# Mutating a nanobody against Flavobacteriaceae LptC

The nanobody covered a patch of β-strands, with adjoining loops and a helical residue, on the LPS export ABC transporter protein LptC from Flavobacteriaceae. This surface mixed accessible backbone groups and acidic side chains with hydrophobic ones.

Target sequence: MKIKFFSLIGILLLVSSCKTYTVPVESFKKQMTESDSGQLKTVEINHPGFYSQSNSNRNLNYEANSIKSIEVFDKKGNKVKLENSPKLEMRITKKDGKKNILLFDTVIVQNDTLKGARSRLIQNLTREIALIDIEKIEIQDSGKVYEYQ

Starting nanobody: QVQLVESGGGSVQAGGSLRLSCAASGRTSSLRLMAWFRQAPGKERENVAVIRFTPFPPYYAESVKGRFTISRDNAKNTVYLQMNSLKPEDTAVYYCAAIGSRNKRATDPSDYDYWGQGTQVTVSS

Computed backbone of the complex, before any changes:
Amino acid sequence: MKIKFFSLIGILLLVSSCKTYTVPVESFKKQMTESDSGQLKTVEINHPGFYSQSNSNRNLNYEANSIKSIEVFDKKGNKVKLENSPKLEMRITKKDGKKNILLFDTVIVQNDTLKGARSRLIQNLTREIALIDIEKIEIQDSGKVYEYQ
Amino acid sequence: QVQLVESGGGSVQAGGSLRLSCAASGRTSSLRLMAWFRQAPGKERENVAVIRFTPFPPYYAESVKGRFTISRDNAKNTVYLQMNSLKPEDTAVYYCAAIGSRNKRATDPSDYDYWGQGTQVTVSS
């Protein structure tokens, strides 16, 4: 594994040993659009304060997609059903080689466009990516202790 | 309890503008998002716009994108709907609504916990 990959996301280096899955773009589109599970719903998670001494366990309210699980492939090519959770992260590689990391439970597909957020806390850290521009979709468990409440 | 009060409705010619306001009062700290819905005669109530208390940008129905802007006064728990380039098809009773609970969908009127009384918007051709 390349040292530069680990140094770009220093905290995420602790979770780089977590399993990485892939999902074909057309399979992703189908799974995210064929049911009401692709619609956003209000949720609440524990959000332990990473650098806060007084507010380390404050809950965070946001909207997440309602998908129960997503079918993906592991490194060996086996189908795996991942349960939706606030700790899943998506990496999207575009056909031009640019990469985007999004919080999986914030992602929806509308009008052949993938929409999602890079942060639950910071305004305007959202992305819209046309599905036609996507080369590869990867999903990884961040290893964080976020749980839906 | 949360109470929602709309204002700013009225009549305008096509191409005109109106600004709706929705003031929230009561236990407003429990609110997660607020929205505007509308109901034209003989039609189902439909979502127009949603403003989230999270980092996501507002949602707009396709029929109003680029013409309507939802905004929030952070200090006053008041939400606005700026409606520009109005069309006769925008004629409806406009309702302010809010969600305060989990596991709710922002575009589904049956999922909303609180509703205002509605304000009439009439757009003449």

Numbering ran sequentially along each chain and did not follow an antibody scheme. All structures and effects on binding were computed rather than measured, and may not hold in an experiment.

In the starting model, the nanobody's CDR3 loop lay along the target strand around Thr42. CDR1 reached the same strand and target Asn61, while CDR2 extended from target Glu63 toward Thr106 and Gln123. Each mutation was made on the reference, meaning the best design up to that round, and compared with it.

## Round 1: Ser101Thr

Ser101Thr in CDR3 was predicted to weaken binding, so the starting design remained the reference. The backbone of Ser101 had hydrogen-bonded to target Thr42. Threonine's extra methyl group might have disturbed the loop in this design, but the variant could not be placed reliably enough to tell.

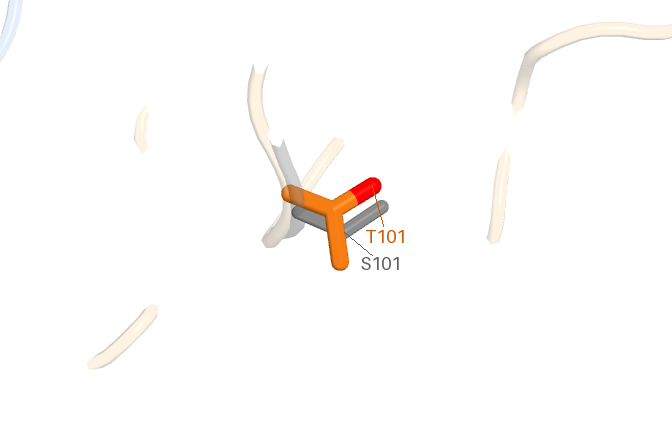
Ser101Thr laid onto the earlier design's pose, with the old side chain gray and the new one orange; target residues, blue in close-ups, were too distant to be drawn. Each close-up shows one of several predicted models, with close polar atoms joined by dashes; the text goes by what most predictions agree on, which may be fewer bonds.

## Round 2: Lys104Glu

The charge reversal Lys104Glu in CDR3 was predicted to impair binding and was dropped. Lys104 had used its backbone to hydrogen-bond with target Thr42, including that residue's main chain. With glutamate, the binding geometry became uncertain, leaving no new contacts to explain the loss.

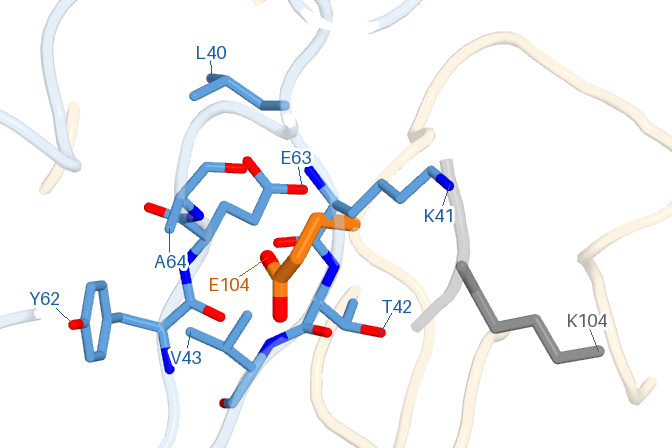
Lys104Glu laid onto the earlier pose, near target Lys41, Thr42 and Glu63.

## Round 3: Arg32Val

Arg32Val in CDR1 was predicted to improve binding greatly, and the variant became the reference. Arginine had rested against target Thr42, formed a salt bridge with Glu44, and hydrogen-bonded to Asn61 and the Val43 backbone. Valine gave up the polar contacts and nestled against target Thr42, Asn61 and Tyr62.

Elsewhere, binder Arg102 gained packing with target Val43, binder Lys104 with target Thr42, and the backbone of binder Phe53 formed a hydrogen bond to target Gln123. A compact hydrophobic residue probably let the surrounding loops settle closer, outweighing the lost salt bridge.

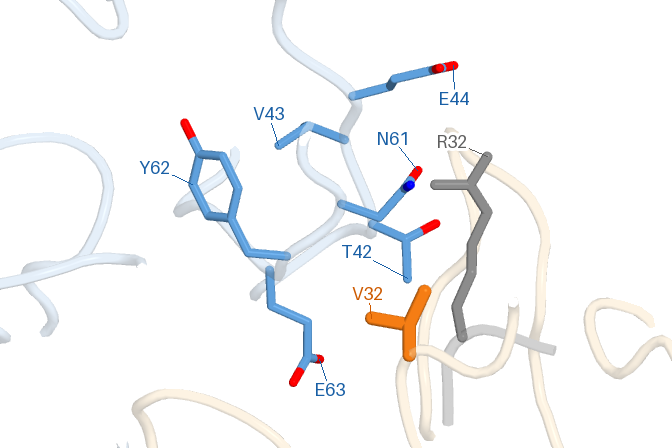
Arg32Val with target Thr42, Val43, Glu44, Asn61 and Tyr62.

## Round 4: Lys104Asn

With Lys104Asn in CDR3, binding was predicted to weaken sharply, and lysine was kept. In the reference, Lys104 both leaned on target Thr42 and bonded to it through the backbone. The asparagine variant found no dependable placement. Like glutamate, asparagine is shorter and lacks the positive charge, so either feature of lysine may have mattered.

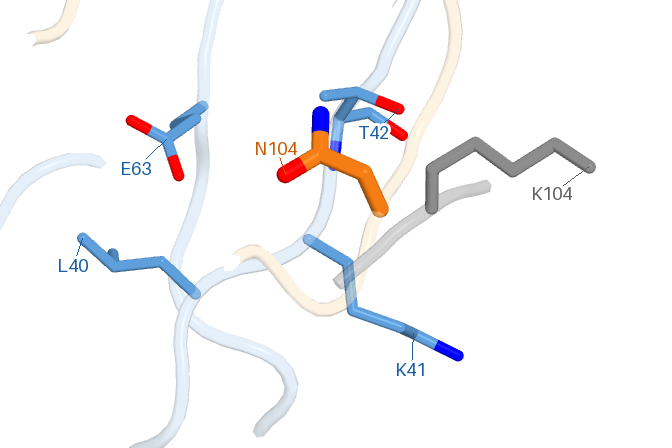
Lys104Asn laid onto the earlier pose, beside target Leu40, Lys41, Thr42 and Glu63.

## Round 5: Asn103Trp

Asn103Trp in CDR3 was predicted to impair binding severely and was discarded. The backbone of Asn103 had paired with that of target Thr42, whereas the tryptophan variant had no well-defined position on the target. A bulky indole may have been incompatible with the loop shape needed for that pairing.

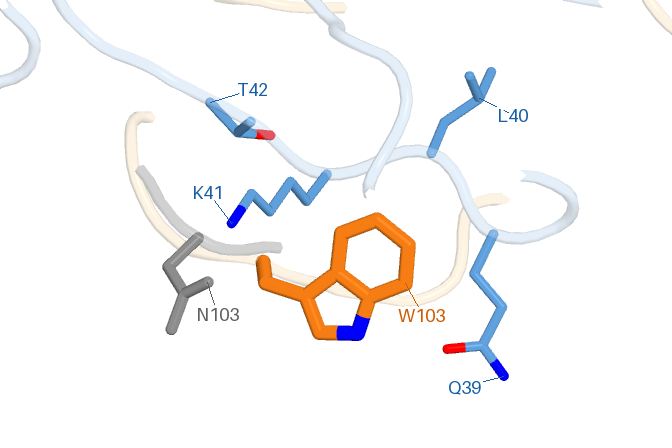
Asn103Trp with target Gln39, Leu40, Lys41 and Thr42.

## Round 6: Asn103Leu

Asn103Leu was also predicted to weaken binding greatly, leaving the reference unchanged. The model was too uncertain to show whether the backbone hydrogen bonds to target Thr42 survived. Leucine is close to asparagine in size, which suggested that polarity or backbone preference mattered beyond bulk alone.

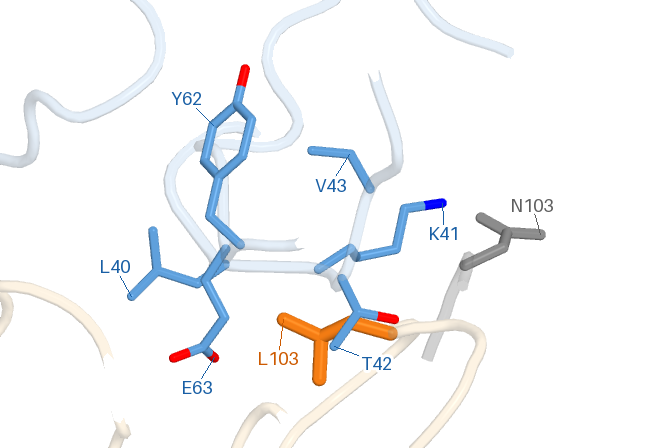
Asn103Leu laid onto the earlier pose, near target Lys41, Thr42 and Val43.

## Round 7: Phe53Arg

Phe53Arg in CDR2 was predicted to strengthen binding and joined Arg32Val in the reference. Phe53 had made a backbone hydrogen bond to Gln123 in a target loop, and arginine lay against that glutamine instead. Binder Thr54 gained a hydrogen bond to the Gln123 backbone and binder Pro55 met target Lys115, while binder Arg105 lost a hydrogen bond to target Gln39. A flexible, polar side chain plausibly suited this polar spot better than a phenyl ring.

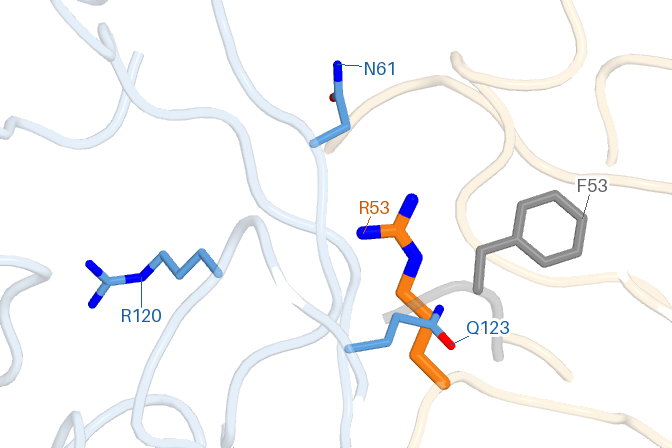
Phe53Arg with target Asn61, Arg120 and Gln123.

## Round 8: Phe56Ile

In CDR2, Phe56Ile was predicted to impair binding substantially and was not retained. The reference's phenyl ring touched target Leu40, Glu63, Thr106 and Ile108, but isoleucine reached only Leu40 and Ile108. Hydrophobicity alone seemed insufficient, since the shorter, branched side chain did not span the site.

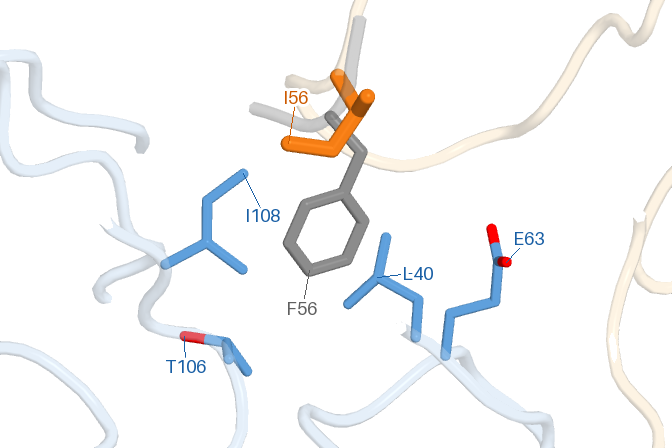
Phe56Ile with target Leu40, Glu63, Thr106 and Ile108.

## Round 9: Asn103Arg

Binding was predicted to weaken greatly with Asn103Arg, so asparagine stayed in CDR3. Its backbone bonds to target Thr42 gave way to an unresolved binding mode. Aromatic, aliphatic and charged replacements had now all fared badly. Asparagine readily adopts backbone angles that most residues disfavor, which offered one possible explanation.

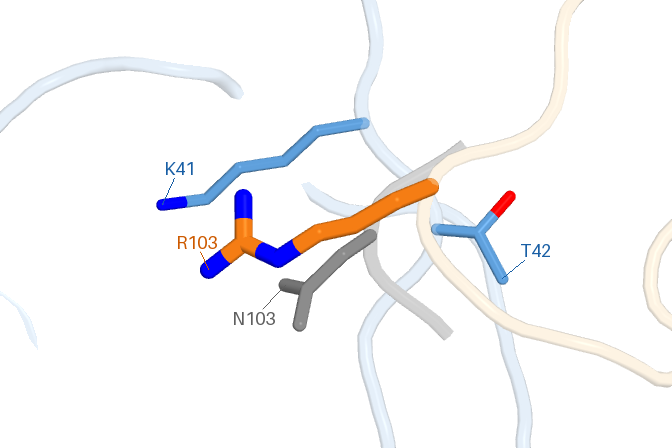
Asn103Arg with target Lys41 and Thr42.

## Round 10: Arg102Glu

Arg102Glu in CDR3 was predicted to impair binding heavily and was rejected. Arginine had lain along target Val43, Glu44 and Gln149, forming a salt bridge with Glu44 and a hydrogen bond to the Gln149 backbone. Glutamate still touched Val43 and Glu44 but lost Gln149, and binder Pro55 shifted from target Lys115 to Ala117. The likeliest cause was the negative charge now beside Glu44, which would turn attraction into repulsion.

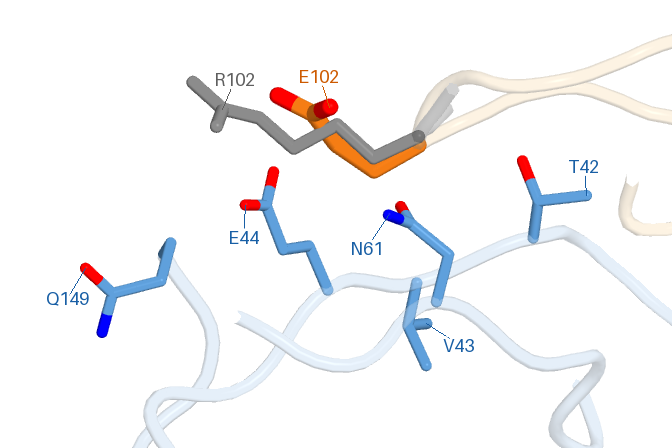
Arg102Glu with target Val43, Glu44 and Gln149.

## Round 11: Ile99Asn

Ile99Asn in CDR3 was predicted to weaken binding markedly, and the reference stood. Ile99 only grazed target Thr42, yet the asparagine variant could not be positioned with confidence. So light a contact did not explain the result, although isoleucine may have supported the loop from within the nanobody.

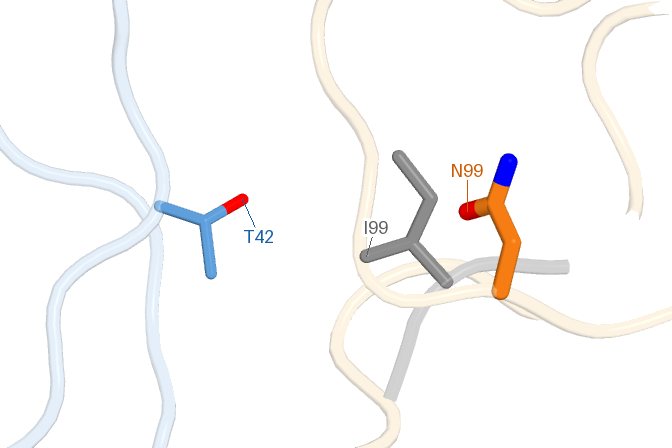
Ile99Asn with target Thr42.

## Round 12: Phe56Tyr

Phe56Tyr in CDR2 was predicted to improve binding and was carried forward with Arg32Val/Phe53Arg. Tyrosine preserved the ring's contacts with target Leu40 and Ile108. It no longer packed against Glu63 or Thr106, but hydrogen-bonded to the backbone of Thr106 in the target helix. Taken with Phe56Ile, this suggested a site that rewarded aromatic reach and could also satisfy a hydroxyl at the ring's tip.

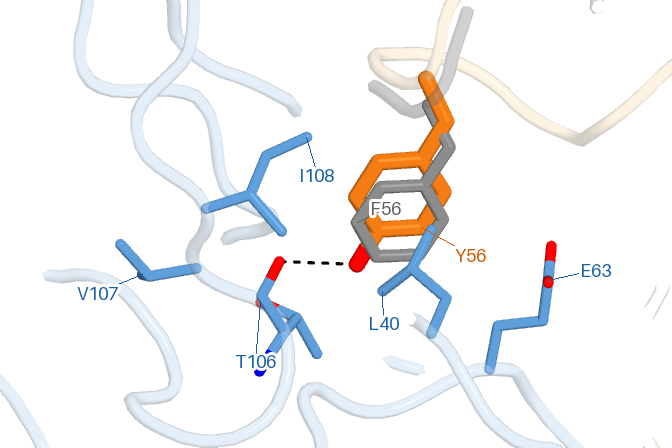
Phe56Tyr with target Leu40, Glu63, Thr106 and Ile108.

## Round 13: Leu31Ile

Leu31Ile in CDR1 was predicted to leave binding essentially unchanged, and leucine was kept. Neither side chain made lasting contact with the target, consistent with a conservative swap having little effect there.

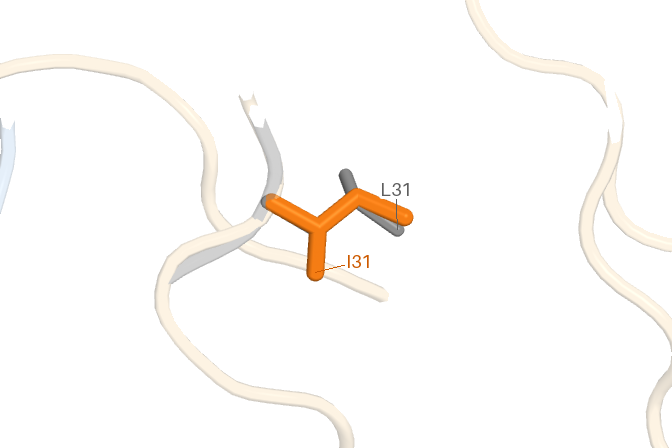
Leu31Ile, with no target residue near enough to be drawn.

## Round 14: Ile99Asn

Repeated on the reference containing Tyr56, Ile99Asn was again predicted to impair binding greatly. Isoleucine's glancing contact with target Thr42 was once more replaced by an uncertain placement. The recurrence fitted a structural role for this hydrophobic CDR3 residue, without establishing one.

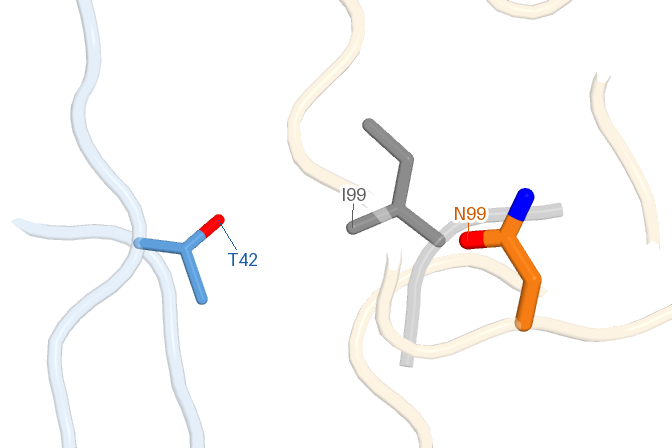
Ile99Asn beside target Thr42.

## Round 15: Ser101Thr

On the current reference, Ser101Thr was predicted to have little effect on binding, so serine remained. Both residues made the backbone hydrogen bond from CDR3 to target Thr42. The same mutation had been unfavorable in round 1, and the intervening changes may have steadied the interface enough to tolerate the methyl group.

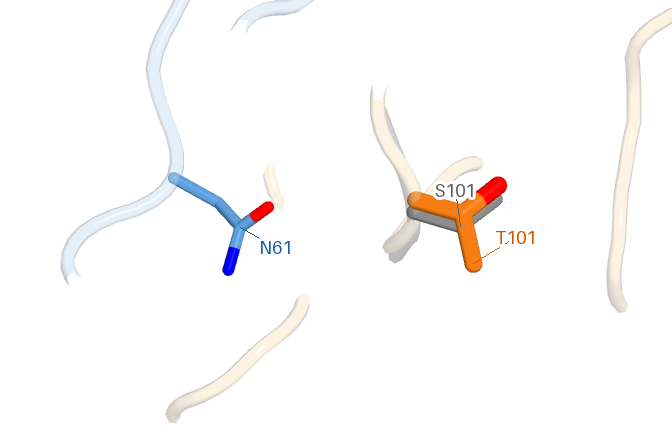
Ser101Thr with target Asn61.

## Round 16: Pro57Tyr

Pro57Tyr in CDR2 was predicted to weaken binding and was set aside. Proline had sat against target Gln110. Tyrosine instead lay against target Lys115 and hydrogen-bonded to it and to Glu128. These seemingly favorable contacts did not explain the outcome, but losing proline's rigidity may have cost more than they returned.

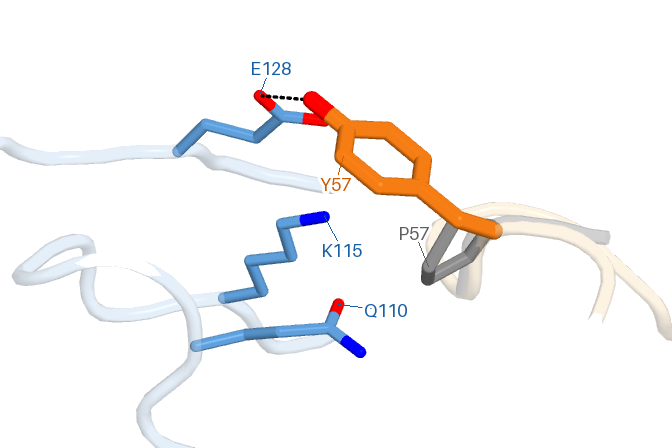
Pro57Tyr with target Gln110, Lys115 and Glu128.

## The resulting design: Arg32Val/Phe53Arg/Phe56Tyr

The best design carried Arg32Val/Phe53Arg/Phe56Tyr, which together were predicted to strengthen binding greatly over the start.

Final nanobody: QVQLVESGGGSVQAGGSLRLSCAASGRTSSLVLMAWFRQAPGKERENVAVIRRTPYPPYYAESVKGRFTISRDNAKNTVYLQMNSLKPEDTAVYYCAAIGSRNKRATDPSDYDYWGQGTQVTVSS

Its interface was modelled with confidence. In that model, binder Arg53 also hydrogen-bonded to the backbones of target Ser119 and Arg120, and the bond from binder Arg105 to target Gln39 was present again.

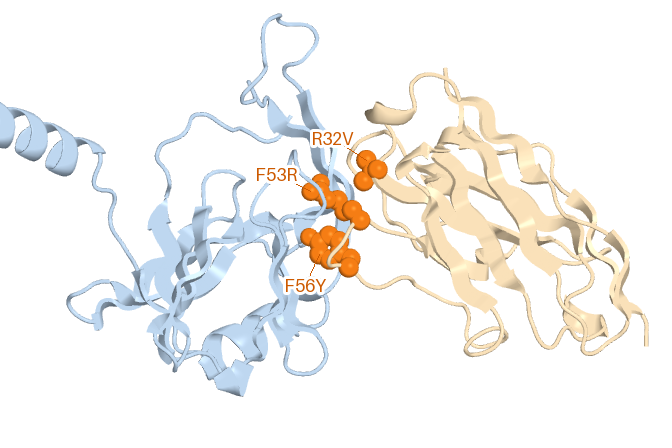
The whole final complex, with the target pale blue, the binder pale orange and the side chains of Arg32Val/Phe53Arg/Phe56Tyr as orange spheres.

## What this target wanted from a binder

The predictions favored a CDR3 whose backbone, from binder Ser101 to Lys104, hydrogen-bonded to target Thr42. Side chains mattered even where the backbone made the bonds, as Asn103 and Lys104 outperformed every replacement tried. Binder Arg102 supplied a positive charge opposite target Glu44. Binder Arg52 paired similarly with target Glu63, although it was never varied.

Around this core, the models preferred a small hydrophobic residue at binder position 32, facing target Thr42 and Tyr62, and a long polar arginine at position 53, beside the target's Gln123 loop. At binder position 56 they favored an aromatic ring over target Leu40 and Ile108, ideally with a hydroxyl reaching the Thr106 backbone.

The predictions argued against an acid at binder position 102, a shorter aliphatic residue at 56, asparagine in place of the hydrophobic Ile99, and tyrosine in place of the rigid Pro57. They favored close fit and, by inference, preserved loop shape over simply adding polar contacts.